# A nanobody against a Pseudonocardiales antibiotic biosynthesis monooxygenase

Target monooxygenase: MAIVVRAELRIAPGTREEFLKAATALTDAAAKEAGTLRYDWYTSDDPTEFVVIEEYADPDAALAHNQNCAVLLRRIGKVAEITSADLHGYLGPTLEAWVAERSFAHAYSPLG

Starting nanobody: EVQLVESGGGLVQAGGSLRLSCVASGIDIGDTAMAWYRQPPGNERDWVATIFGDKTEYADSVKGRFTVSRDNAKNTLYLQMNSLEPEDTATYYCWDFLFNIWGQGTLVTVSS

Folding the sequences together gives this model.
């Protein structure tokens, strides 16, 4: 069952270039991951606000991305804060625990 | 509890220099982006400079004149301000990305 994630991020002022380097590296790494189907970044009129839309073949694929990109994710976390994360699908116990531990994260089950 | 305390403001003639300090407690400034902002009289707060990891970024209006740095052993953020202009007159604020905490500010007045 596919997992779809929409996350909103806010970055520290003046760090846009560093953030975009890390976001590009994440996109390049995601493109090589067999289970990562989508990894798209979006911006807004506020230069510190970003959205990423991710799609994974199943919960294991989402976890594999986090493991494969752990160093890049730690680097981006120094200049970026996730302000909202909506996860859609049958997440499984590990992703459900991840959501439960984070006030900005919410889980949505498939309709019917 | 996180606290940021700015100091070093004062009256200085145009062309002069000042060094601002921001002493942090409750947070390790080496683990987050730190920034300086300033609020000119009657105006909104403007971004001045950010330090993150080994990198720094500056607003165009202060490039080449201001230098942000930090001393992790003293948990202190600095702003060295050279070639000061009357337009630099403002209350200067220290800010941390991780907790989004502001200091109380220190007033810098640049006389012509």
């Amino acid at each position: 069952m596919a997992i779809v994630v929409r996350a909103e991020l806010r970055i520290a002022p003046g760090t846009r270039e560093e953030f975009l380097k890390a976001a590009t590296a994440l996109t390049d790494a995601a493109a090589k991951e067999a289970g990562t189907l989508r990894y798209d970044w979006y911006t807004s009129d506020d230069p510190t606000e970003f959205v990423v839309i991710e799609e994974y073949a199943d919960p294991d694929a989402a976890l594999a991305h986090n493991q494969n990109c752990a160093v890049l994710l730690r680097r981006i976390g120094k200049v970026a804060e996730i302000t909202s994360a909506d996860l859609h699908g049958y997440l499984g116990p590990t992703l459900e625990a991840w959501v439960a531990e984070r006030s900005f994260a919410h889980a949505y089950s498939p309709l019917g | 509890e996180v606290q940021l305390v700015e100091s070093g403001g004062g009256l200085v003639q145009a062309g002069g220099s000042l060094r601002l300090s921001c002493v942090a407690s409750g947070i390790d400034i080496g683990d987050t982006a730190m920034a300086w902002y300033r609020q000119p009289p009657g105006n909104e707060r403007d971004w001045v400079a950010t330090i993150f990891g080994d990198k720094t970024e500056y607003a165009d209006s202060v490039k080449g004149r201001f230098t942000v740095s930090r001393d992790n052993a003293k948990n202190t953020l600095y702003l060295q301000m050279n070639s000061l202009e009357p337009e630099d007159t403002a209350t200067y604020y220290c800010w941390d990305f991780l907790f989004n905490i502001w200091g109380q500010g220190t007033l810098v007045t640049v006389s012509s």

The site comprised a target loop, Ala12 to Thr15, flanked by strand residues Arg10, Ile11, Ala80 and Glu81 and by helical residues including Glu18, Lys78 and Val79. Numbering is sequential along each chain and follows no antibody scheme.

In the starting binder, Tyr37, Trp47 and Trp95 gathered around target Pro13, whose backbone formed a hydrogen bond with binder Thr50. In CDR2, Phe52 lay against target Thr15, Glu18 and Val79, and Lys55 paired with target Glu18. Phe97 of CDR3 spanned the target segments Arg10 to Ala12 and Val79 to Glu81.

All structures and changes in binding came from computation, not experiment. Each candidate was made from, and compared with, the current lead, meaning the best design up to that point.

## CDR2 and its neighbours at the target loop

The first candidate changed binder threonine 50 to arginine and phenylalanine 52 to glutamine. It ranked worse than the starting design, and no reliable binding arrangement emerged. The swaps replaced both a hydrogen-bond partner of target Pro13 and the ring against target Val79, so either could have been responsible.

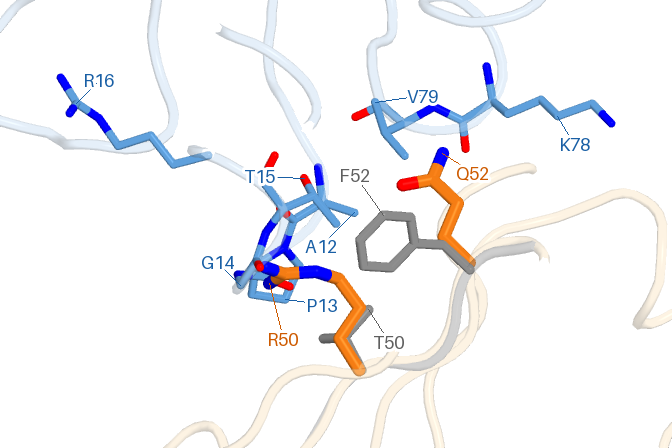
Phenylalanine 52 to glutamine and threonine 50 to arginine, overlaid on the earlier pose near target Pro13, Thr15 and Val79, with old side chains gray, new ones orange and target residues blue. Throughout, dashed lines are the polar contacts of just the one model drawn; the text follows the consensus of the predictions, so the two can differ.

Changing alanine 33 to arginine, threonine 50 to methionine and phenylalanine 52 to lysine was predicted to be deleterious. Ala33, in CDR1, had only grazed target Ala12 and Lys78. New positive charges near that lysine may have been unwelcome, but the complex was too uncertain to tell.

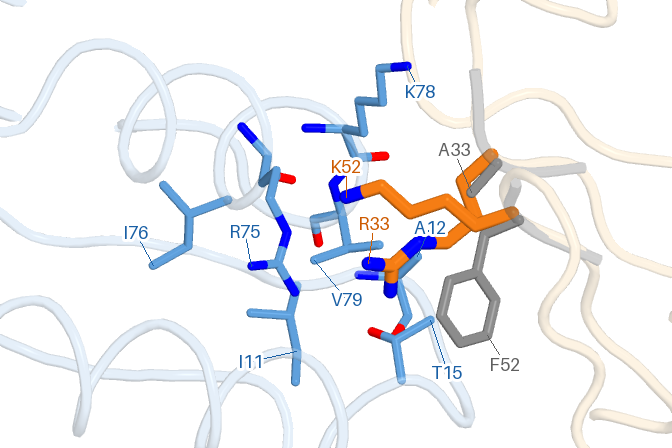
Alanine 33 to arginine and phenylalanine 52 to lysine, overlaid on the earlier pose near target Ala12, Lys78 and Val79.

The next candidate combined alanine 33 to phenylalanine, phenylalanine 52 to serine and phenylalanine 97 to leucine, and was expected to reduce affinity. It added bulk close to the target while removing rings that had rested on target Val79. Without a dependable model, these effects could not be separated.

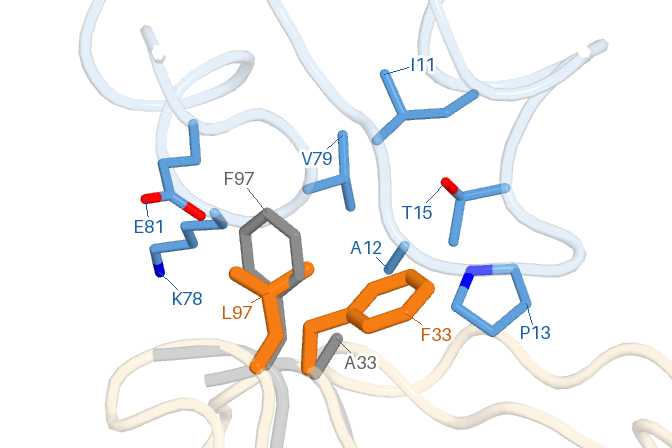
Phenylalanine 97 to leucine and alanine 33 to phenylalanine, superimposed on the earlier pose beside target Ile11, Ala12 and Val79.

Threonine 32 to glutamine, phenylalanine 52 to tryptophan and glycine 53 to aspartate were together expected to help. Binder Trp52 kept the contacts with target Thr15, Glu18 and Val79, now using a broader ring. Asp53 formed a salt bridge with target Lys78 where glycine had made no lasting contact, while Gln32 stayed unengaged. The CDR2 swaps offered the likeliest explanation, though neither was isolated. All three passed into the current lead.

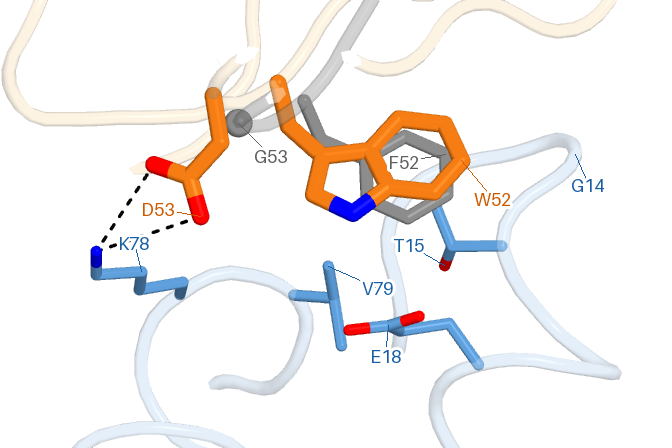
Phenylalanine 52 to tryptophan and glycine 53 to aspartate, with target Thr15, Glu18, Lys78 and Val79.

Swapping aspartate 53 to alanine and asparagine 100 to aspartate was predicted to be neutral, and the current lead was kept. The salt bridge to target Lys78 disappeared, while binder position 100 still only brushed target Arg10. Either the bridge was worth little, or the new negative charge near the arginine offset its loss.

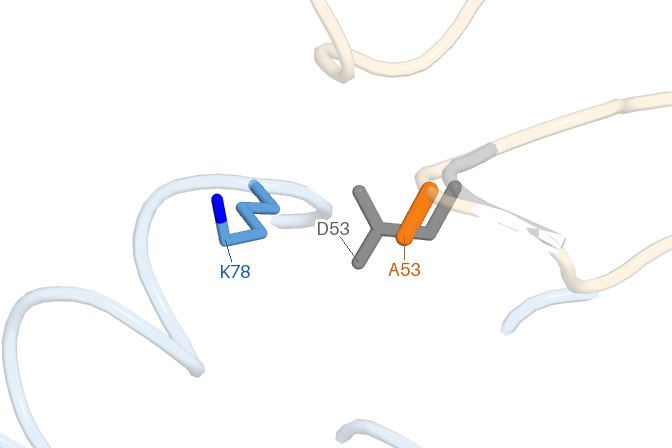
Aspartate 53 to alanine, beside target Lys78.

## CDR3 and the target strands

A single swap, leucine 98 to lysine, was expected to enhance affinity and was carried forward. Leucine had made glancing contact with target Arg10 and Glu81, and lysine merely skimmed Glu81. These contacts explained little, although a positive charge near the glutamate plausibly suited this polar edge better than a hydrocarbon did.

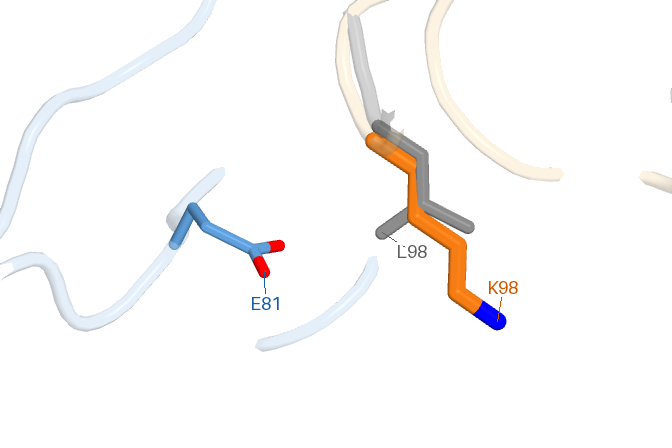
Leucine 98 to lysine, beside target Glu81.

The candidate with tryptophan 52 to methionine, phenylalanine 97 to valine and asparagine 100 to phenylalanine ranked far worse. It could not be placed on the target with confidence. Shrinking the side chains around target Val79 may have loosened the interface, and the new ring near target Arg10 may have added to the cost.

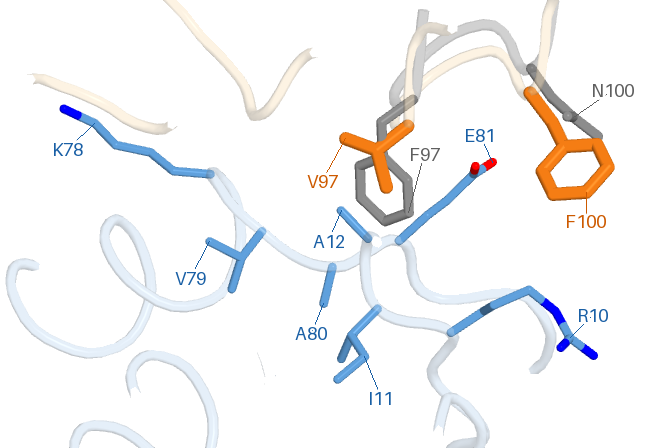
Phenylalanine 97 to valine and asparagine 100 to phenylalanine, with target Arg10, Val79 and Glu81.

Alanine 35 to aspartate, paired with phenylalanine 97 to leucine, was predicted to be strongly deleterious. The binder adopted a different pose, with Asp35 forming a salt bridge to target Arg16 and Leu97 lying against target Arg16, Leu20 and Phe50. Binder Ala35 had sat at the edge of target Pro13, so a charge in that nonpolar setting may have disfavored the original arrangement.

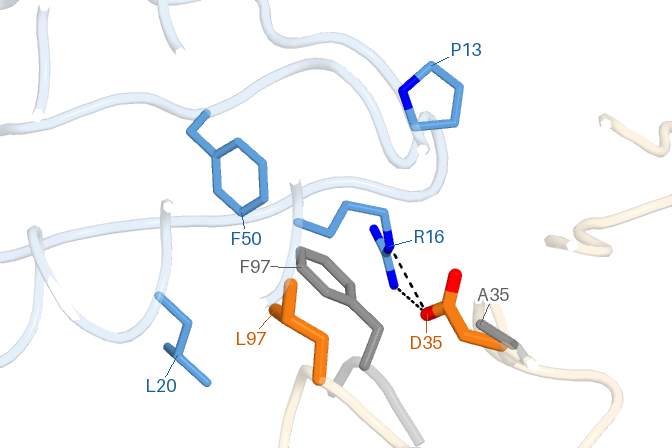
Phenylalanine 97 to leucine and alanine 35 to aspartate, with the old binder overlaid on the new pose near target Pro13, Arg16, Leu20 and Phe50.

On its own, asparagine 100 to tryptophan was expected to hurt greatly. Tryptophan leaned on target Arg10, which asparagine had scarcely reached. Aromatic rings often pair well with arginine, so the added contact did not account for the result.

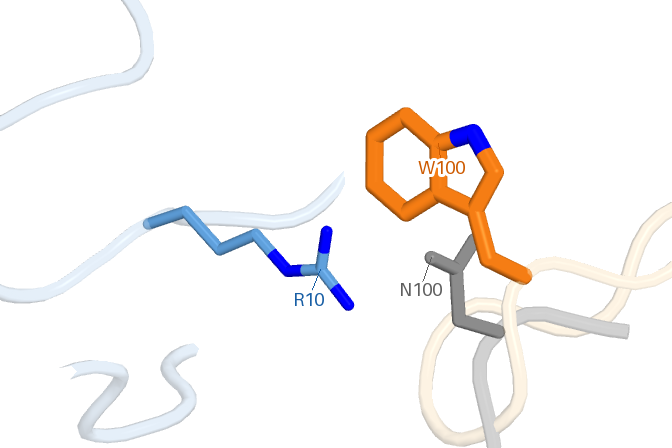
Asparagine 100 to tryptophan, beside target Arg10.

## Around target Lys78 and Val79

Changing tryptophan 52 to threonine was expected to reduce affinity sharply. Threonine still reached target Val79 but lost Thr15 and Glu18. As the only swap, it suggested that this position needed a side chain broad enough to span the target's loop and adjoining helices.

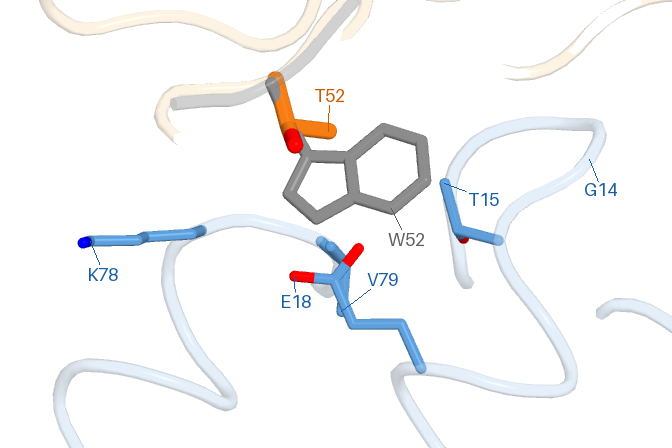
Tryptophan 52 to threonine, with target Thr15, Glu18 and Val79.

Aspartate 53 to valine with phenylalanine 97 to glutamate ranked far worse, and gave no trustworthy complex. The pair removed the charged partner of target Lys78 and put a carboxylate where a ring had covered target Ile11, Val79 and Glu81. Burying that charge near another glutamate was a plausible penalty.

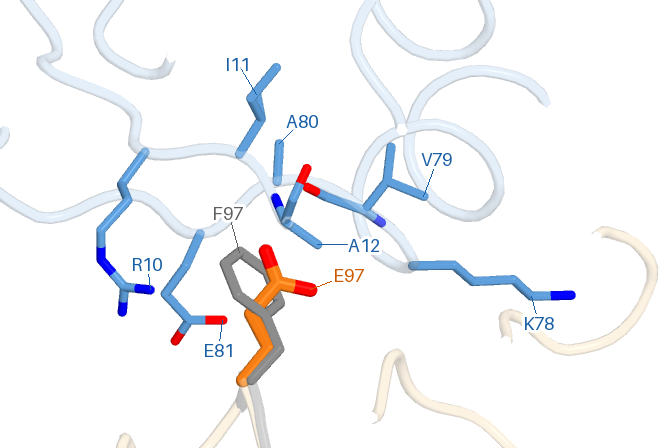
Phenylalanine 97 to glutamate, overlaid on the earlier pose among target Arg10, Ile11, Val79 and Glu81.

Lysine 55 to arginine and phenylalanine 97 to arginine were jointly expected to hurt. Binder Arg55 preserved the salt bridge to target Glu18. Arg97 hydrogen-bonded to the backbone of target Gly77 and Ala80 and lay along Lys78 to Ala80, while binder Trp95 gained contact with target Ala12. These gains apparently did not repay position 97's withdrawal from target Arg10, Ile11 and Glu81.

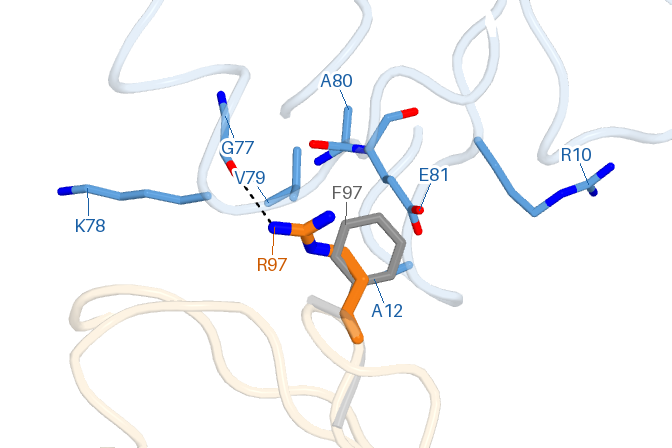
Phenylalanine 97 to arginine, with target Arg10, Gly77, Val79 and Ala80.

Another candidate carried aspartate 31 to glutamine, aspartate 53 to asparagine and asparagine 100 to lysine. It was predicted to be highly deleterious, and its placement remained unresolved. Each swap made the binder more positive, which may have been unfavorable opposite target Lys78 and Arg10.

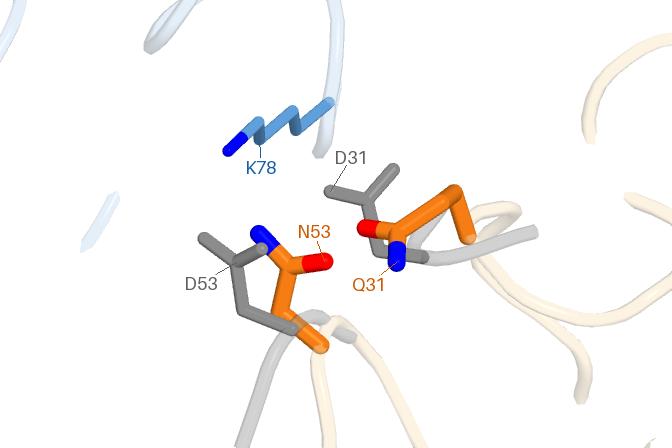
Aspartate 53 to asparagine and aspartate 31 to glutamine, near target Lys78.

Aspartate 31 to asparagine with phenylalanine 97 to leucine ranked far better and became the current lead. Leu97 retained most of the ring's contacts and added a hydrogen bond from its backbone to target Arg10, while Asn31 only grazed target Lys78. Elsewhere, binder Gln32 now hydrogen-bonded to target Glu81 and the Gly77 backbone, and binder Ala35 settled against target Pro13.

The smaller leucine may have let the surfaces fit more closely. It could not take sole credit, however, since it came with Asn31 and had appeared in two poorer candidates with other partners.

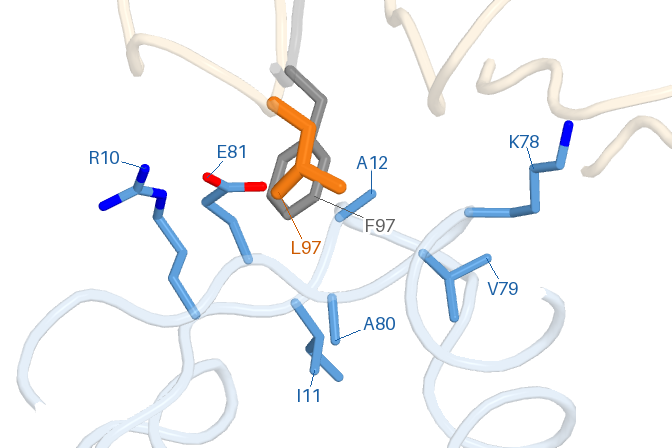
Phenylalanine 97 to leucine, with target Arg10, Ile11, Val79 and Glu81.

## CDR1 and the centre of the interface

Alanine 33 to tyrosine, aspartate 53 to serine and leucine 97 to phenylalanine were expected to hurt considerably. No convincing pose was found. In the current lead, binder Ala33 shared a backbone-to-backbone hydrogen bond with target Lys78, an approach that probably left little room for tyrosine. The candidate also gave up Leu97 and the charge at 53, so the cause stayed ambiguous.

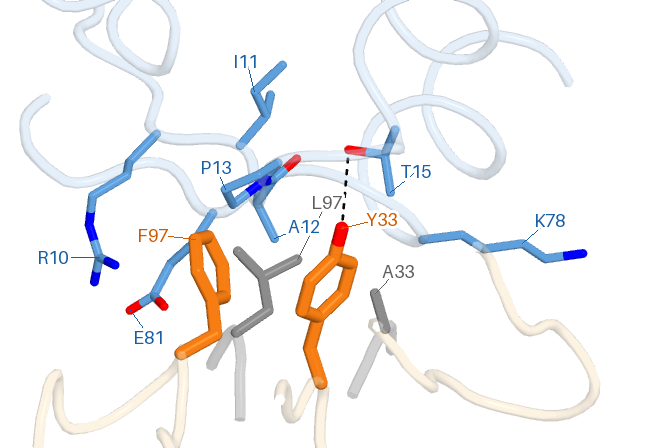
Leucine 97 to phenylalanine and alanine 33 to tyrosine, with target Arg10, Ala12 and Lys78.

Swapping asparagine 31 to lysine, alanine 35 to valine and tryptophan 52 to glutamine was expected to reduce affinity substantially. Positions 31 and 35 kept their contacts, but Gln52 held only target Val79, as threonine had. Binder Trp95 shifted from target Ala12 and Pro13 to Arg10, and binder Gln32 gained contact with target Lys78. Thinner aromatic cover over the target loop was a reasonable explanation.

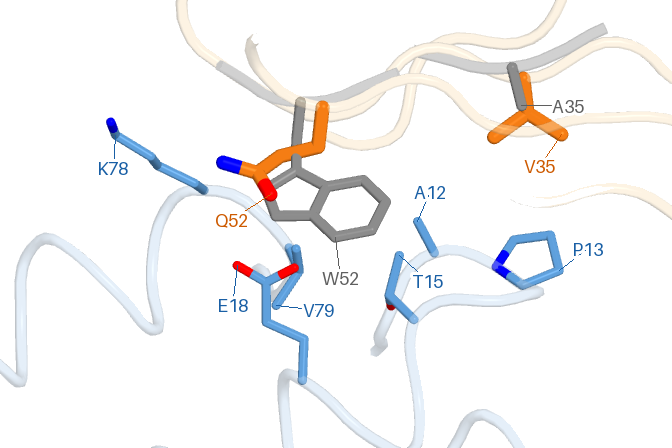
Tryptophan 52 to glutamine and alanine 35 to valine, with target Pro13, Thr15, Glu18 and Val79.

## The flanks at target Glu81 and Glu18

The combination of glutamate 57 to histidine, lysine 98 to asparagine and asparagine 100 to histidine ranked far worse. His57 gained a hydrogen bond to the backbone of target Gly14. However, Lys98 in the current lead had by now formed a salt bridge with target Glu81, and Asn100 had rested on target Arg10, and both interactions vanished. So did the hydrogen bonds from binder Gln32 to target Glu81 and from binder Leu97 to target Arg10, along with Trp52's contact with target Thr15. The losses seemed to outweigh the gain.

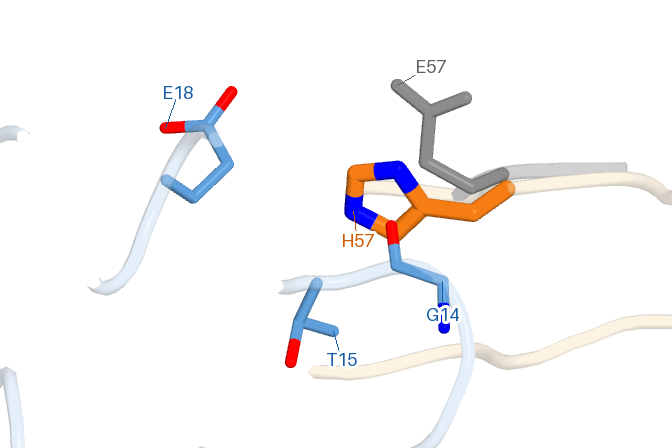
Glutamate 57 to histidine, with target Gly14, Thr15 and Glu18.

Leucine 97 to tryptophan and lysine 98 to leucine were predicted to be markedly deleterious. Trp97 covered much of the same patch but lost target Arg10, and Leu98 could not form the salt bridge to target Glu81. Binder Gln32 lost its hydrogen bonds, Ala35 parted from target Pro13, and binder Glu57 came near the like-charged target Glu17. The large ring may have undone the close fit, though its effect was not isolated.

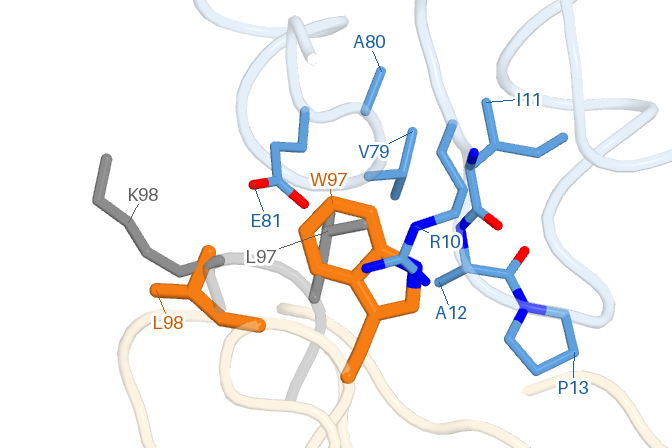
Leucine 97 to tryptophan and lysine 98 to leucine, with target Arg10, Ile11, Val79 and Glu81.

Lysine 55 to leucine, made alone, ranked worse. Lysine had formed a salt bridge with target Glu18, albeit near the positive target Arg75, whereas leucine found no stable partner. Binder Gln32 also lost its hydrogen bonds, although Leu97 gained contact with target Ala12. The bridge appeared to be worth more than relief from the nearby repulsion.

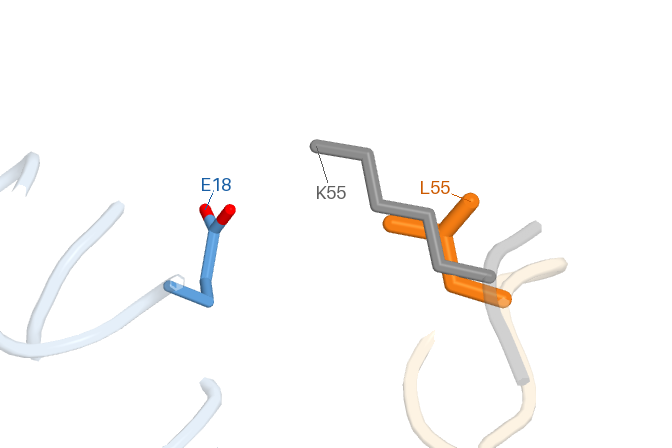
Lysine 55 to leucine, beside target Glu18.

## The interface as a whole

The best design overall: EVQLVESGGGLVQAGGSLRLSCVASGIDIGNQAMAWYRQPPGNERDWVATIWDDKTEYADSVKGRFTVSRDNAKNTLYLQMNSLEPEDTATYYCWDLKFNIWGQGTLVTVSS

It differed from the start by Asn31, Gln32, Trp52, Asp53, Leu97 and Lys98. It ranked far better than the starting nanobody, and its interface was predicted with confidence.

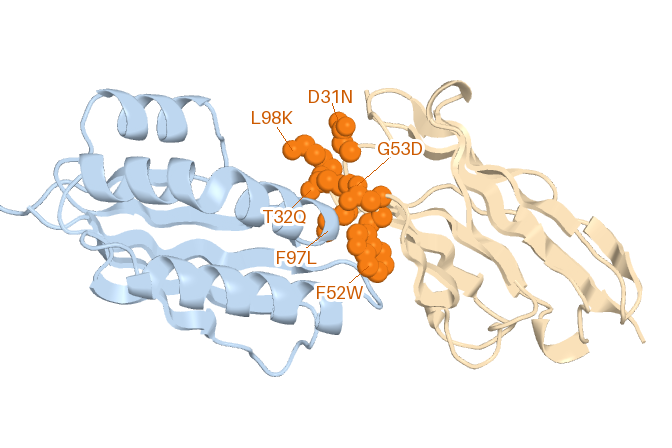
The final complex, with the target pale blue, the binder pale orange and side chains that differ from the start as orange spheres.

The predictions favored a binder that met target Val79 with a broad aromatic side chain at 52 and a medium-sized nonpolar one at 97, where leucine did best in the company of Asn31. Binder Tyr37, Trp47 and Trp95 enclosed target Pro13 but were never varied. Beside them, the favored designs kept Thr50 for its hydrogen bond and small alanines at 33 and 35, although alternatives were tried only in combination.

Around this centre, the predictions favored complementary polar groups: binder Lys55 opposite target Glu18, Lys98 and Gln32 opposite target Glu81, and a compact polar residue at 100 beside target Arg10. Binder Asp53 paired with target Lys78, though the need for it was less clear. They disfavored smaller nonaromatic residues at 52, tryptophan at 100 and leucine in place of either lysine, as well as combinations that put bulk or charge at 33 or 35, or charge or tryptophan at 97.